User: Which surface of the target does this minibinder cover? The target is a PDZ domain-containing protein from jawed vertebrates.

Target sequence: MAQDQDGHRQQDSHVMQAVSLNDMECDHLAALATRQVKIKRDPVYGFGFIAGGEKPVIVRAVSPGGPSEGRLIPGDQILAINDEGVSSVPRERVIDLVR

Starting binder, 94 residues: QKELELVVRPPSKKEQKAGKEEEKEFLKRKLPIIFKGKEIILTMEEFMKFIRENFKFPTQKEEGDKLIISDDNGNVLEIDKKEEKENGFFPVNQ

Modelled complex:
């Protein structure tokens, strides 16, 4: 039975399919998919995106012409803010960190 | 804070397609705001444009049940925090 690596790490769940990667291979591939982004606050746009959801918070919209255009896309999962991991924290903490 | 450093995981190919549709639906959602003592109902897209066009150095804070957006020119806009939950986050540090 193949092991499901799809972001169920915190739930300890393994939903199996015909083709699998072991946990270490999936963690490595997920880490390679992440990127570090620096966004400077703009006087007009602020940081220029709207986030939503929770655990993790995701990017909902990006302001055209703002500092996040070309740096963030809708659906990006926010895993850390200013070196603090936030993938499993309440959204209120995420709000505090970006405020 | 002048700079935000994020670590993000991009959506999968399937999630990217869904994310674009979700952004379109998100941008159509209605958001009541209080501006100059009047309730104005904007779409999320119109709200983003409204802030961009009318506020200079917008910042935000929470006061009681309200999210307050203000700027250097004395403009103040209020959003009920209930709307933050129903519509996801609002722009933070815009």
């Amino acid at each position: 039975m193949a092991q499901d690596q799809d972001g169920h790490r915190q739930q300890d769940s393994h939903v199996m399919q015909a083709v699998s990667l072991n946990d270490m291979e999936c963690d490595h591939l997920a880490a390679l998919a992440t990127r570090q982004v620096k966004i400077k606050r703009d006087p007009v746009y602020g940081f220029g995106f709207i986030a939503g959801g929770e655990k993790p918070v995701i990017v909902r919209a990006v302001s055209p012409g703002g500092p996040s255009e070309g740096r963030l896309i809708p659906g990006d999962q926010i895993l850390a803010i200013n070196d603090e991991g936030v993938s499993s924290v309440p959204r209120e903490r995420v709000i505090d960190l970006v405020r | 804070q002048k700079e935000l450093e994020l670590v993000v995981r991009p959506p999968s190919k399937k999630e990217q397609k869904a994310g674009k549709e979700e952004e379109k639906e998100f941008l159509k959602r209605k958001l009541p705001i209080i501006f100059k003592g009047k309730e104005i109902i904007l779409t999320m897209e119109e709200f983003m444009k409204f802030i961009r066009e009318n506020f200079k150095f917008p910042t935000q804070k929470e006061e009681g049940d309200k999210l307050i957006i203000s700027d250097d020119n004395g403009n103040v806009l209020e959003i009920d925090k209930k709307e933050e939950k129903e519509n996801g986050f609002f722009p933070v540090n815009q």

Expert: It covers a broad, curved surface. The binder's first strand makes backbone hydrogen bonds with target Arg35 to Ile39 and Gln77 to Asn82, while its helices lie against target Ile50, Arg60, Ala61 and the loop around Tyr45. Other contacts reach target Val98 and Arg99. None of these binders has been made or assayed, so all structures and outcomes are computed.

User: What does the first step, N93D, do? Binder Asn93 sits in a loop against target Phe47.

Expert: Predicted affinity holds steady, so the starting design remains the current lead. Asp93 trades Phe47 for a salt bridge with target Arg41 and contact with Gly46, perhaps an even exchange.

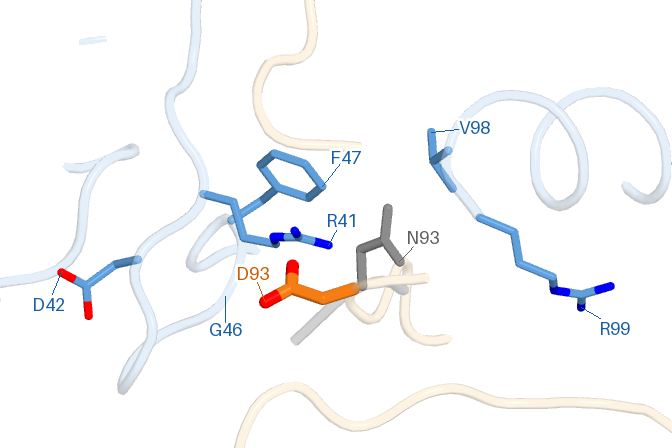
N93D, with the old side chain gray, the new one orange and target residues, including Arg41, Gly46 and Phe47, blue. Throughout, dashed lines are the polar contacts of just the one model drawn; the text follows the consensus of the predictions, so the two can differ.

User: And E5D? In the binder's first strand, Glu5 hydrogen-bonds to target Gln36 and Asn82, touches Lys38 and lies near the like-charged Asp83.

Expert: There is little change in predicted affinity, and Glu5 stays. The shorter aspartate loses Gln36 but keeps the backbone bonds to Asn82, which may matter more than side-chain reach.

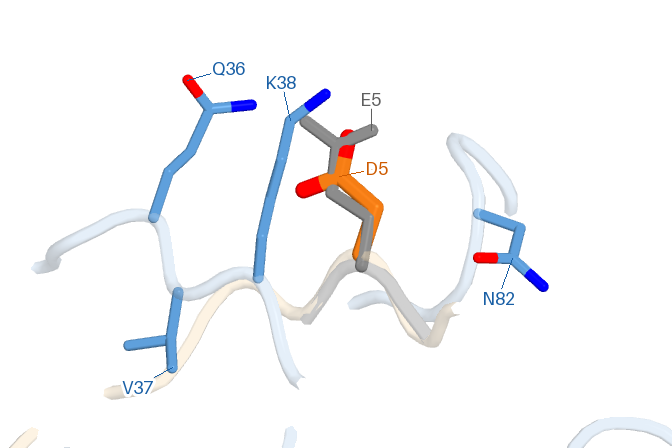
E5D beside target Gln36, Lys38 and Asn82.

User: What about R9K+P91L? Binder Arg9, on the same strand, bonds to target Gln77 through both backbone and side chain and rests on Leu79. The binder's loop residue Pro91 grazes target Phe49 and Ile50.

Expert: Predicted affinity rises, and both swaps enter the current lead. Lys9 keeps the backbone bond and Leu79 but loses the side-chain bond, while Leu91 only brushes Ile50. These contacts don't explain the gain, and this step cannot assign it to either swap.

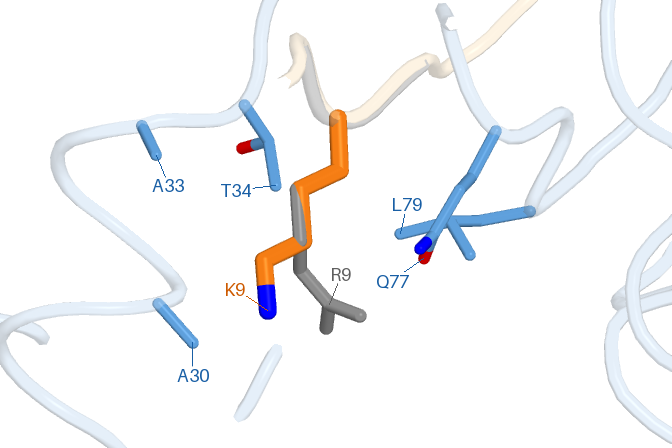
R9K with target Thr34, Gln77 and Leu79.

User: How does L6I fare? The binder's strand residue Leu6 pairs with the backbone of target Val37 and nestles among Val37, Phe49, Leu72 and Ile81.

Expert: The swap leaves predicted affinity about level and is not kept. Ile6 preserves the pairing and touches target Phe49 and Ile78, so this hydrophobic patch seems to accept either shape.

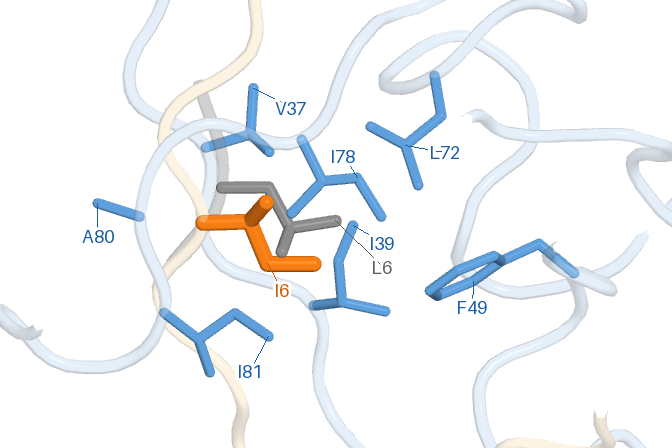
L6I among target Val37, Phe49, Leu72, Ile78 and Ile81.

User: What happens with E3K, where the binder's first strand leans on target Lys38?

Expert: Predicted affinity hardly moves, so Glu3 remains. Lys3 lies against target Lys40 instead. Glu3 has no salt bridge to lose, which may be why reversing its charge matters little.

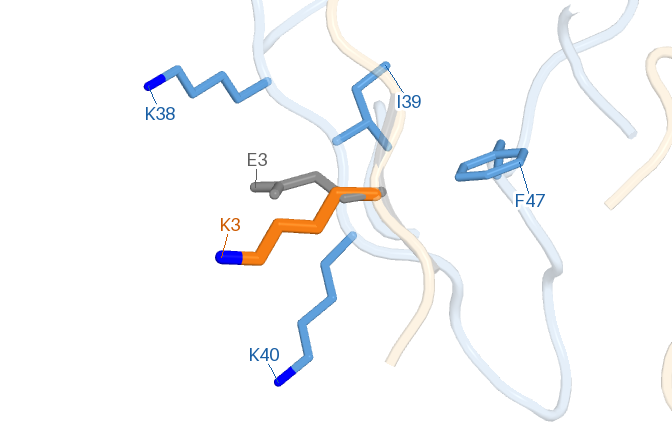
E3K near target Lys38 and Lys40.

User: And P58A? Binder Pro58 is in a loop, with no lasting contact to the target.

Expert: Here predicted affinity rises, and Ala58 joins the current lead. Its backbone hydrogen-bonds to target Arg41. Binder Phe57 and Phe89 also gain backbone bonds, to target Pro43 and Arg91 respectively, and binder Phe90 reaches target Val94. Removing proline's rigid ring plausibly lets the loop settle closer.

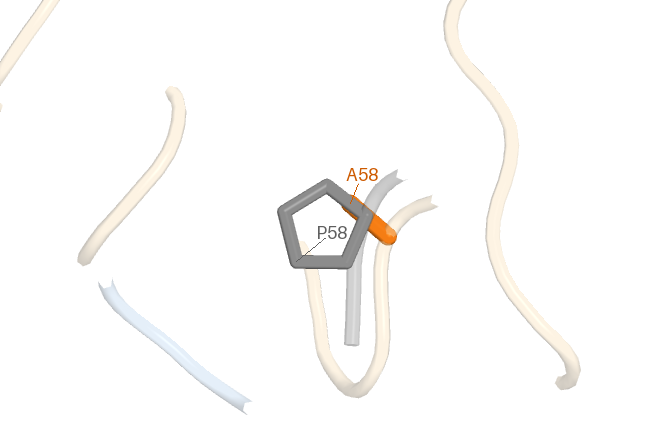
P58A, with the old binder laid onto the new pose and no target residue near enough to draw.

User: What does F90K do? The binder's loop residue Phe90 pairs with the backbone of target Ala51 and sits among Ala51, Gly52, Val57, Val94 and Ile95.

Expert: Predicted affinity falls sharply, and Phe90 stays. Lys90 touches target Ile95 and Arg91 but loses the backbone pairing and most of the packing. The likely cost is vacating a nonpolar pocket while putting a positive charge beside Arg91.

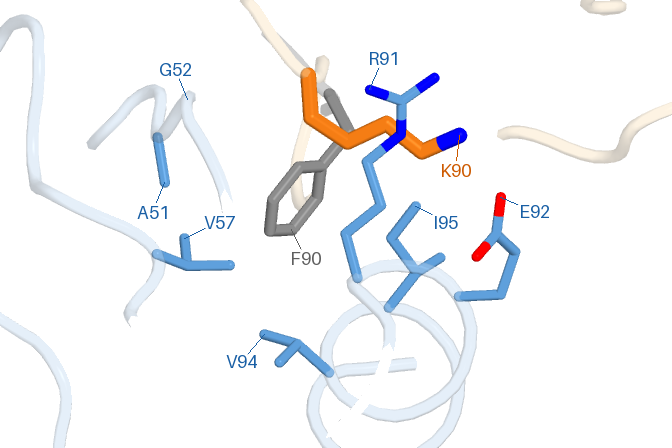
F90K with target Ala51, Val57, Arg91, Val94 and Ile95.

User: How about M48V? From the binder's second helix, Met48 spans target Ile50, Ala61 and Ser63.

Expert: This brings a large fall in predicted affinity, so the current lead keeps methionine. Val48 reaches only Ile50. Binder Met44 also leaves that residue, and binder Phe57 loses its bond to target Pro43. Valine is probably too short for the patch, and its branching suits a helix less well.

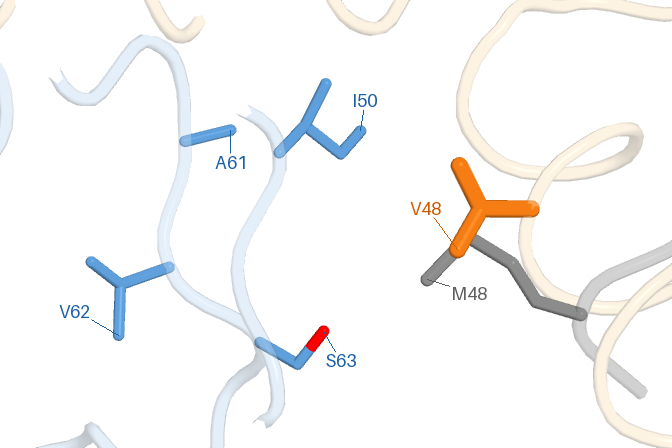
M48V facing target Ile50, Ala61 and Ser63.

User: What comes of K9A+F26D? Binder Lys9 contacts target Gln77 and Leu79, while Phe26, in the binder's first helix, covers target Ile50, Arg60 and Ala61.

Expert: Predicted affinity falls steeply, and neither swap is kept. Ala9 retains the backbone bond but loses Leu79. Asp26 forms a salt bridge with Arg60 yet gives up the ring's packing, and binder Glu23 loses target Ala61 and Val62. Lost nonpolar contact may outweigh the new charge pair, though the swaps' effects cannot be separated.

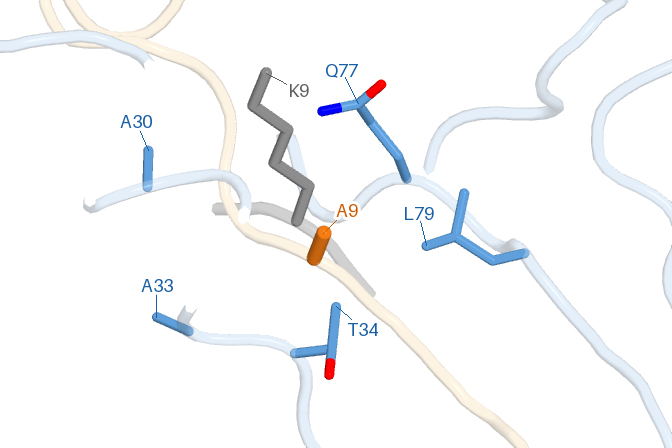
K9A beside target Gln77 and Leu79.

User: And E3Y+N93W? Binder Glu3 rests on target Lys38, and binder Asn93 now just skims target Gly46 and Phe47.

Expert: With this pair predicted affinity falls, so both are dropped. Tyr3 touches target Lys38 and Lys40, and Trp93 meets Tyr45, Gly46 and Ile50 on the target, while binder Phe89 loses its bond to target Arg91. Added bulk might displace the binder's tail, but neither swap can be singled out.

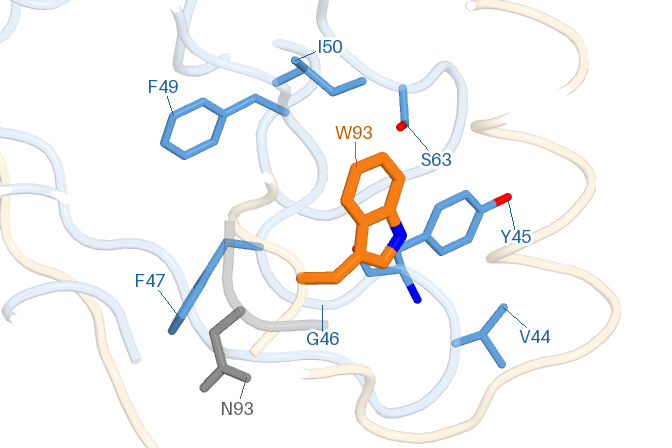
N93W with target Tyr45, Gly46, Phe47 and Ile50.

User: What about Q60I? Gln60, in the binder's fourth strand, makes only glancing contact with target Arg99.

Expert: Predicted affinity rises, making this the current lead. Ile60 lies against Arg99, which also gains a salt bridge from binder Glu84 and a hydrogen bond from the backbone of binder Leu91. Leu91 settles onto target Ile50 too. Isoleucine may brace the arginine's hydrocarbon stem, positioning it for polar partners.

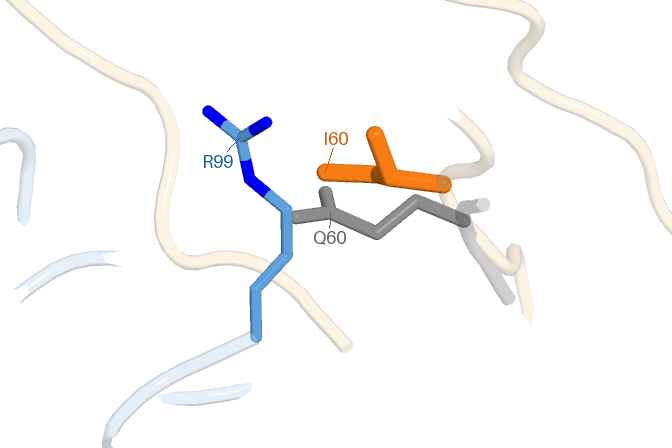
Q60I next to target Arg99.

User: What does E84Q do? Glu84 makes that salt bridge to target Arg99 from the binder's third helix.

Expert: Predicted affinity falls a long way, and Glu84 is retained. Gln84 finds no stable contact, and binder Ile60 and Leu91 lose their links to Arg99. Since glutamine is similar in size but neutral, the charge appears to hold this cluster together.

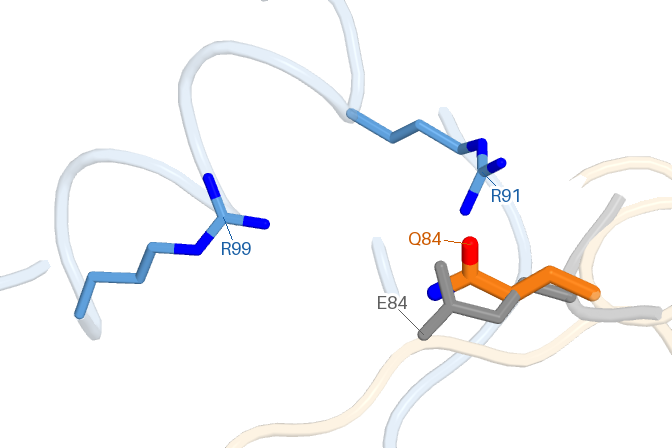
E84Q with target Arg91 and Arg99.

User: How does F26W fare, at the binder ring covering target Ile50, Arg60 and Ala61?

Expert: The result is a steep fall in predicted affinity, so Phe26 stays. Trp26 touches only Arg60. Binder Pro11 and Gln16 come off target Ile73, and binder Glu23 off target Ala61. The larger ring probably fits poorly and shifts the helix. Like aspartate, it fails to cover Ile50 and Ala61.

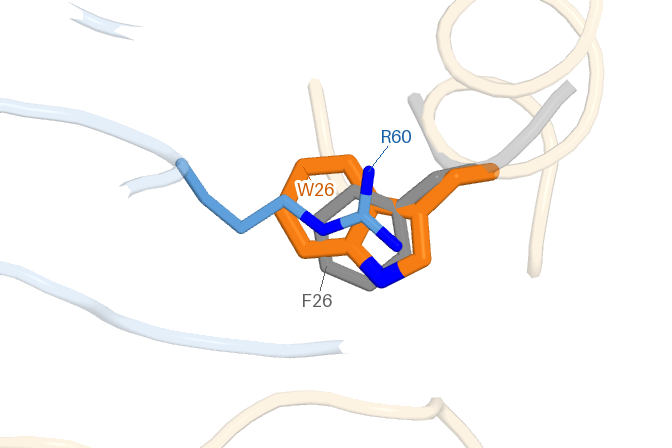
F26W by target Arg60, with the old binder laid onto the new pose.

User: And E84K, again at the binder glutamate paired with target Arg99?

Expert: Predicted affinity falls heavily, leaving the current lead unchanged. Lys84 has no settled target contact, binder Ile60 again leaves Arg99, and binder Ala58 loses its bond to target Arg41. Together with the glutamine result, this suggests the position needs a negative charge.

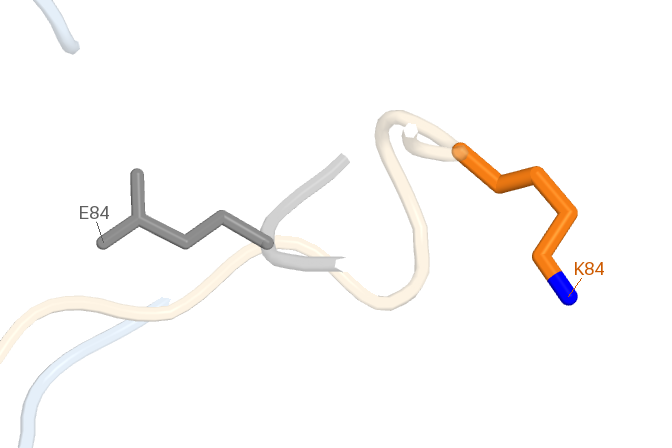
E84K, with the old binder overlaid on the new pose and no target residue close enough to show.

User: What happens with P10Q? Binder Pro10, in the loop after the first strand, touches target Ala33.

Expert: Predicted affinity rises, and Gln10 is carried forward. It pairs with the backbone of Ala33 and lies against both that residue and target Arg35. Unlike proline, glutamine has a backbone NH to donate, which probably helps extend the strand's hydrogen bonding.

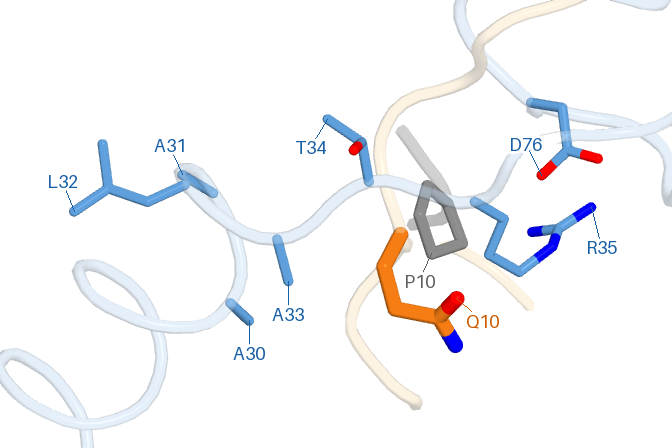
P10Q alongside target Ala33, Thr34 and Arg35.

User: What about K9R? Binder Lys9 pairs with the backbone of target Gln77 and rests on Gln77 and Leu79.

Expert: Predicted affinity is essentially unchanged, so Lys9 stays. Arg9 adds hydrogen bonds to Gln77 and the backbone of target Ala31 without evident benefit. This hints that P91L drives the earlier paired gain, although the surrounding design now differs.

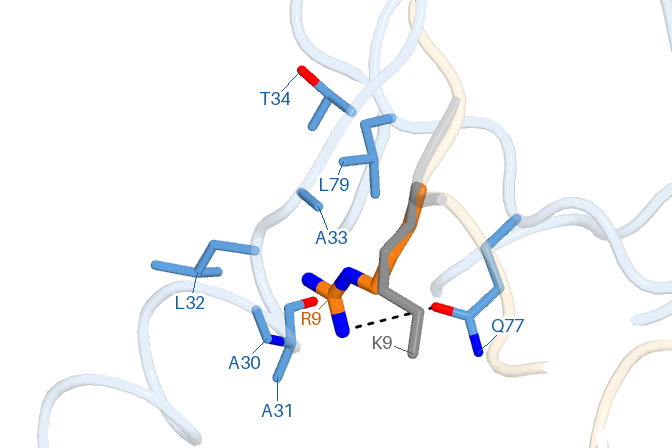
K9R with target Ala31, Gln77 and Leu79.

User: And E62D? Glu62, in the binder's fourth strand, also forms a salt bridge with target Arg99.

Expert: Predicted affinity stays about the same, and the swap is not kept. Asp62 has no persistent target contact, so this bridge seems dispensable, possibly because binder Glu84 already pairs with that arginine.

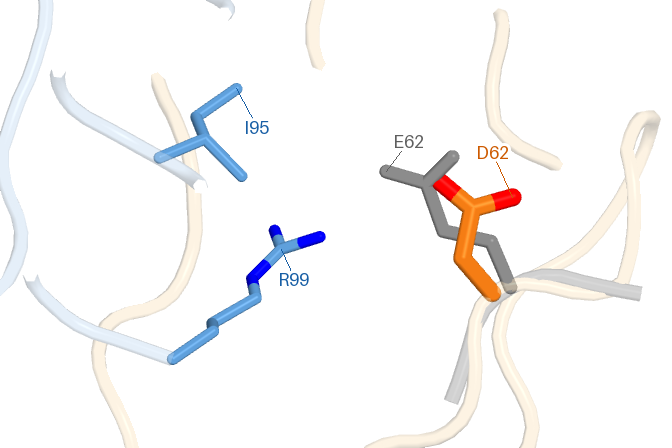
E62D near target Ile95 and Arg99.

User: Which design comes out best overall?

Expert: The one carrying R9K+P10Q+P58A+Q60I+P91L. Its predicted affinity is far above the starting design's, and its interface is modelled with confidence.

Final sequence: QKELELVVKQPSKKEQKAGKEEEKEFLKRKLPIIFKGKEIILTMEEFMKFIRENFKFATIKEEGDKLIISDDNGNVLEIDKKEEKENGFFLVNQ

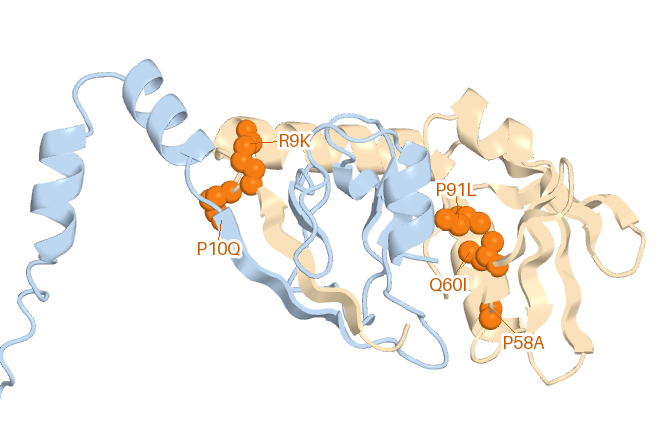
The final complex, with the target pale blue, the binder pale orange and side chains that differ from the start as orange spheres.

User: So what does this target want from a binder?

Expert: The predictions favor a first strand that pairs with the target's backbone and offers nonpolar side chains at binder positions 4, 6 and 8. Leucine or isoleucine serves at 6, and positions 3, 5 and 9 each tolerate another charged residue. At binder positions 10 and 58, they favor replacing proline, apparently to allow backbone hydrogen bonds.

They also favor closely fitted hydrophobic residues: binder Phe26 and Met48 over target Ile50 and Ala61, and binder Phe90 among target Val57, Val94 and Ile95. Around target Arg99, they favor isoleucine at binder position 60 and a negative charge at 84, while the salt bridge from 62 seems optional.

The changes to avoid, by these predictions, are a larger ring at binder position 26, a short branched residue at 48, a positive charge at 90 and loss of the acid at 84. Aspartate at 26 with alanine at 9, and large aromatics at both 3 and 93, are disfavored as pairs.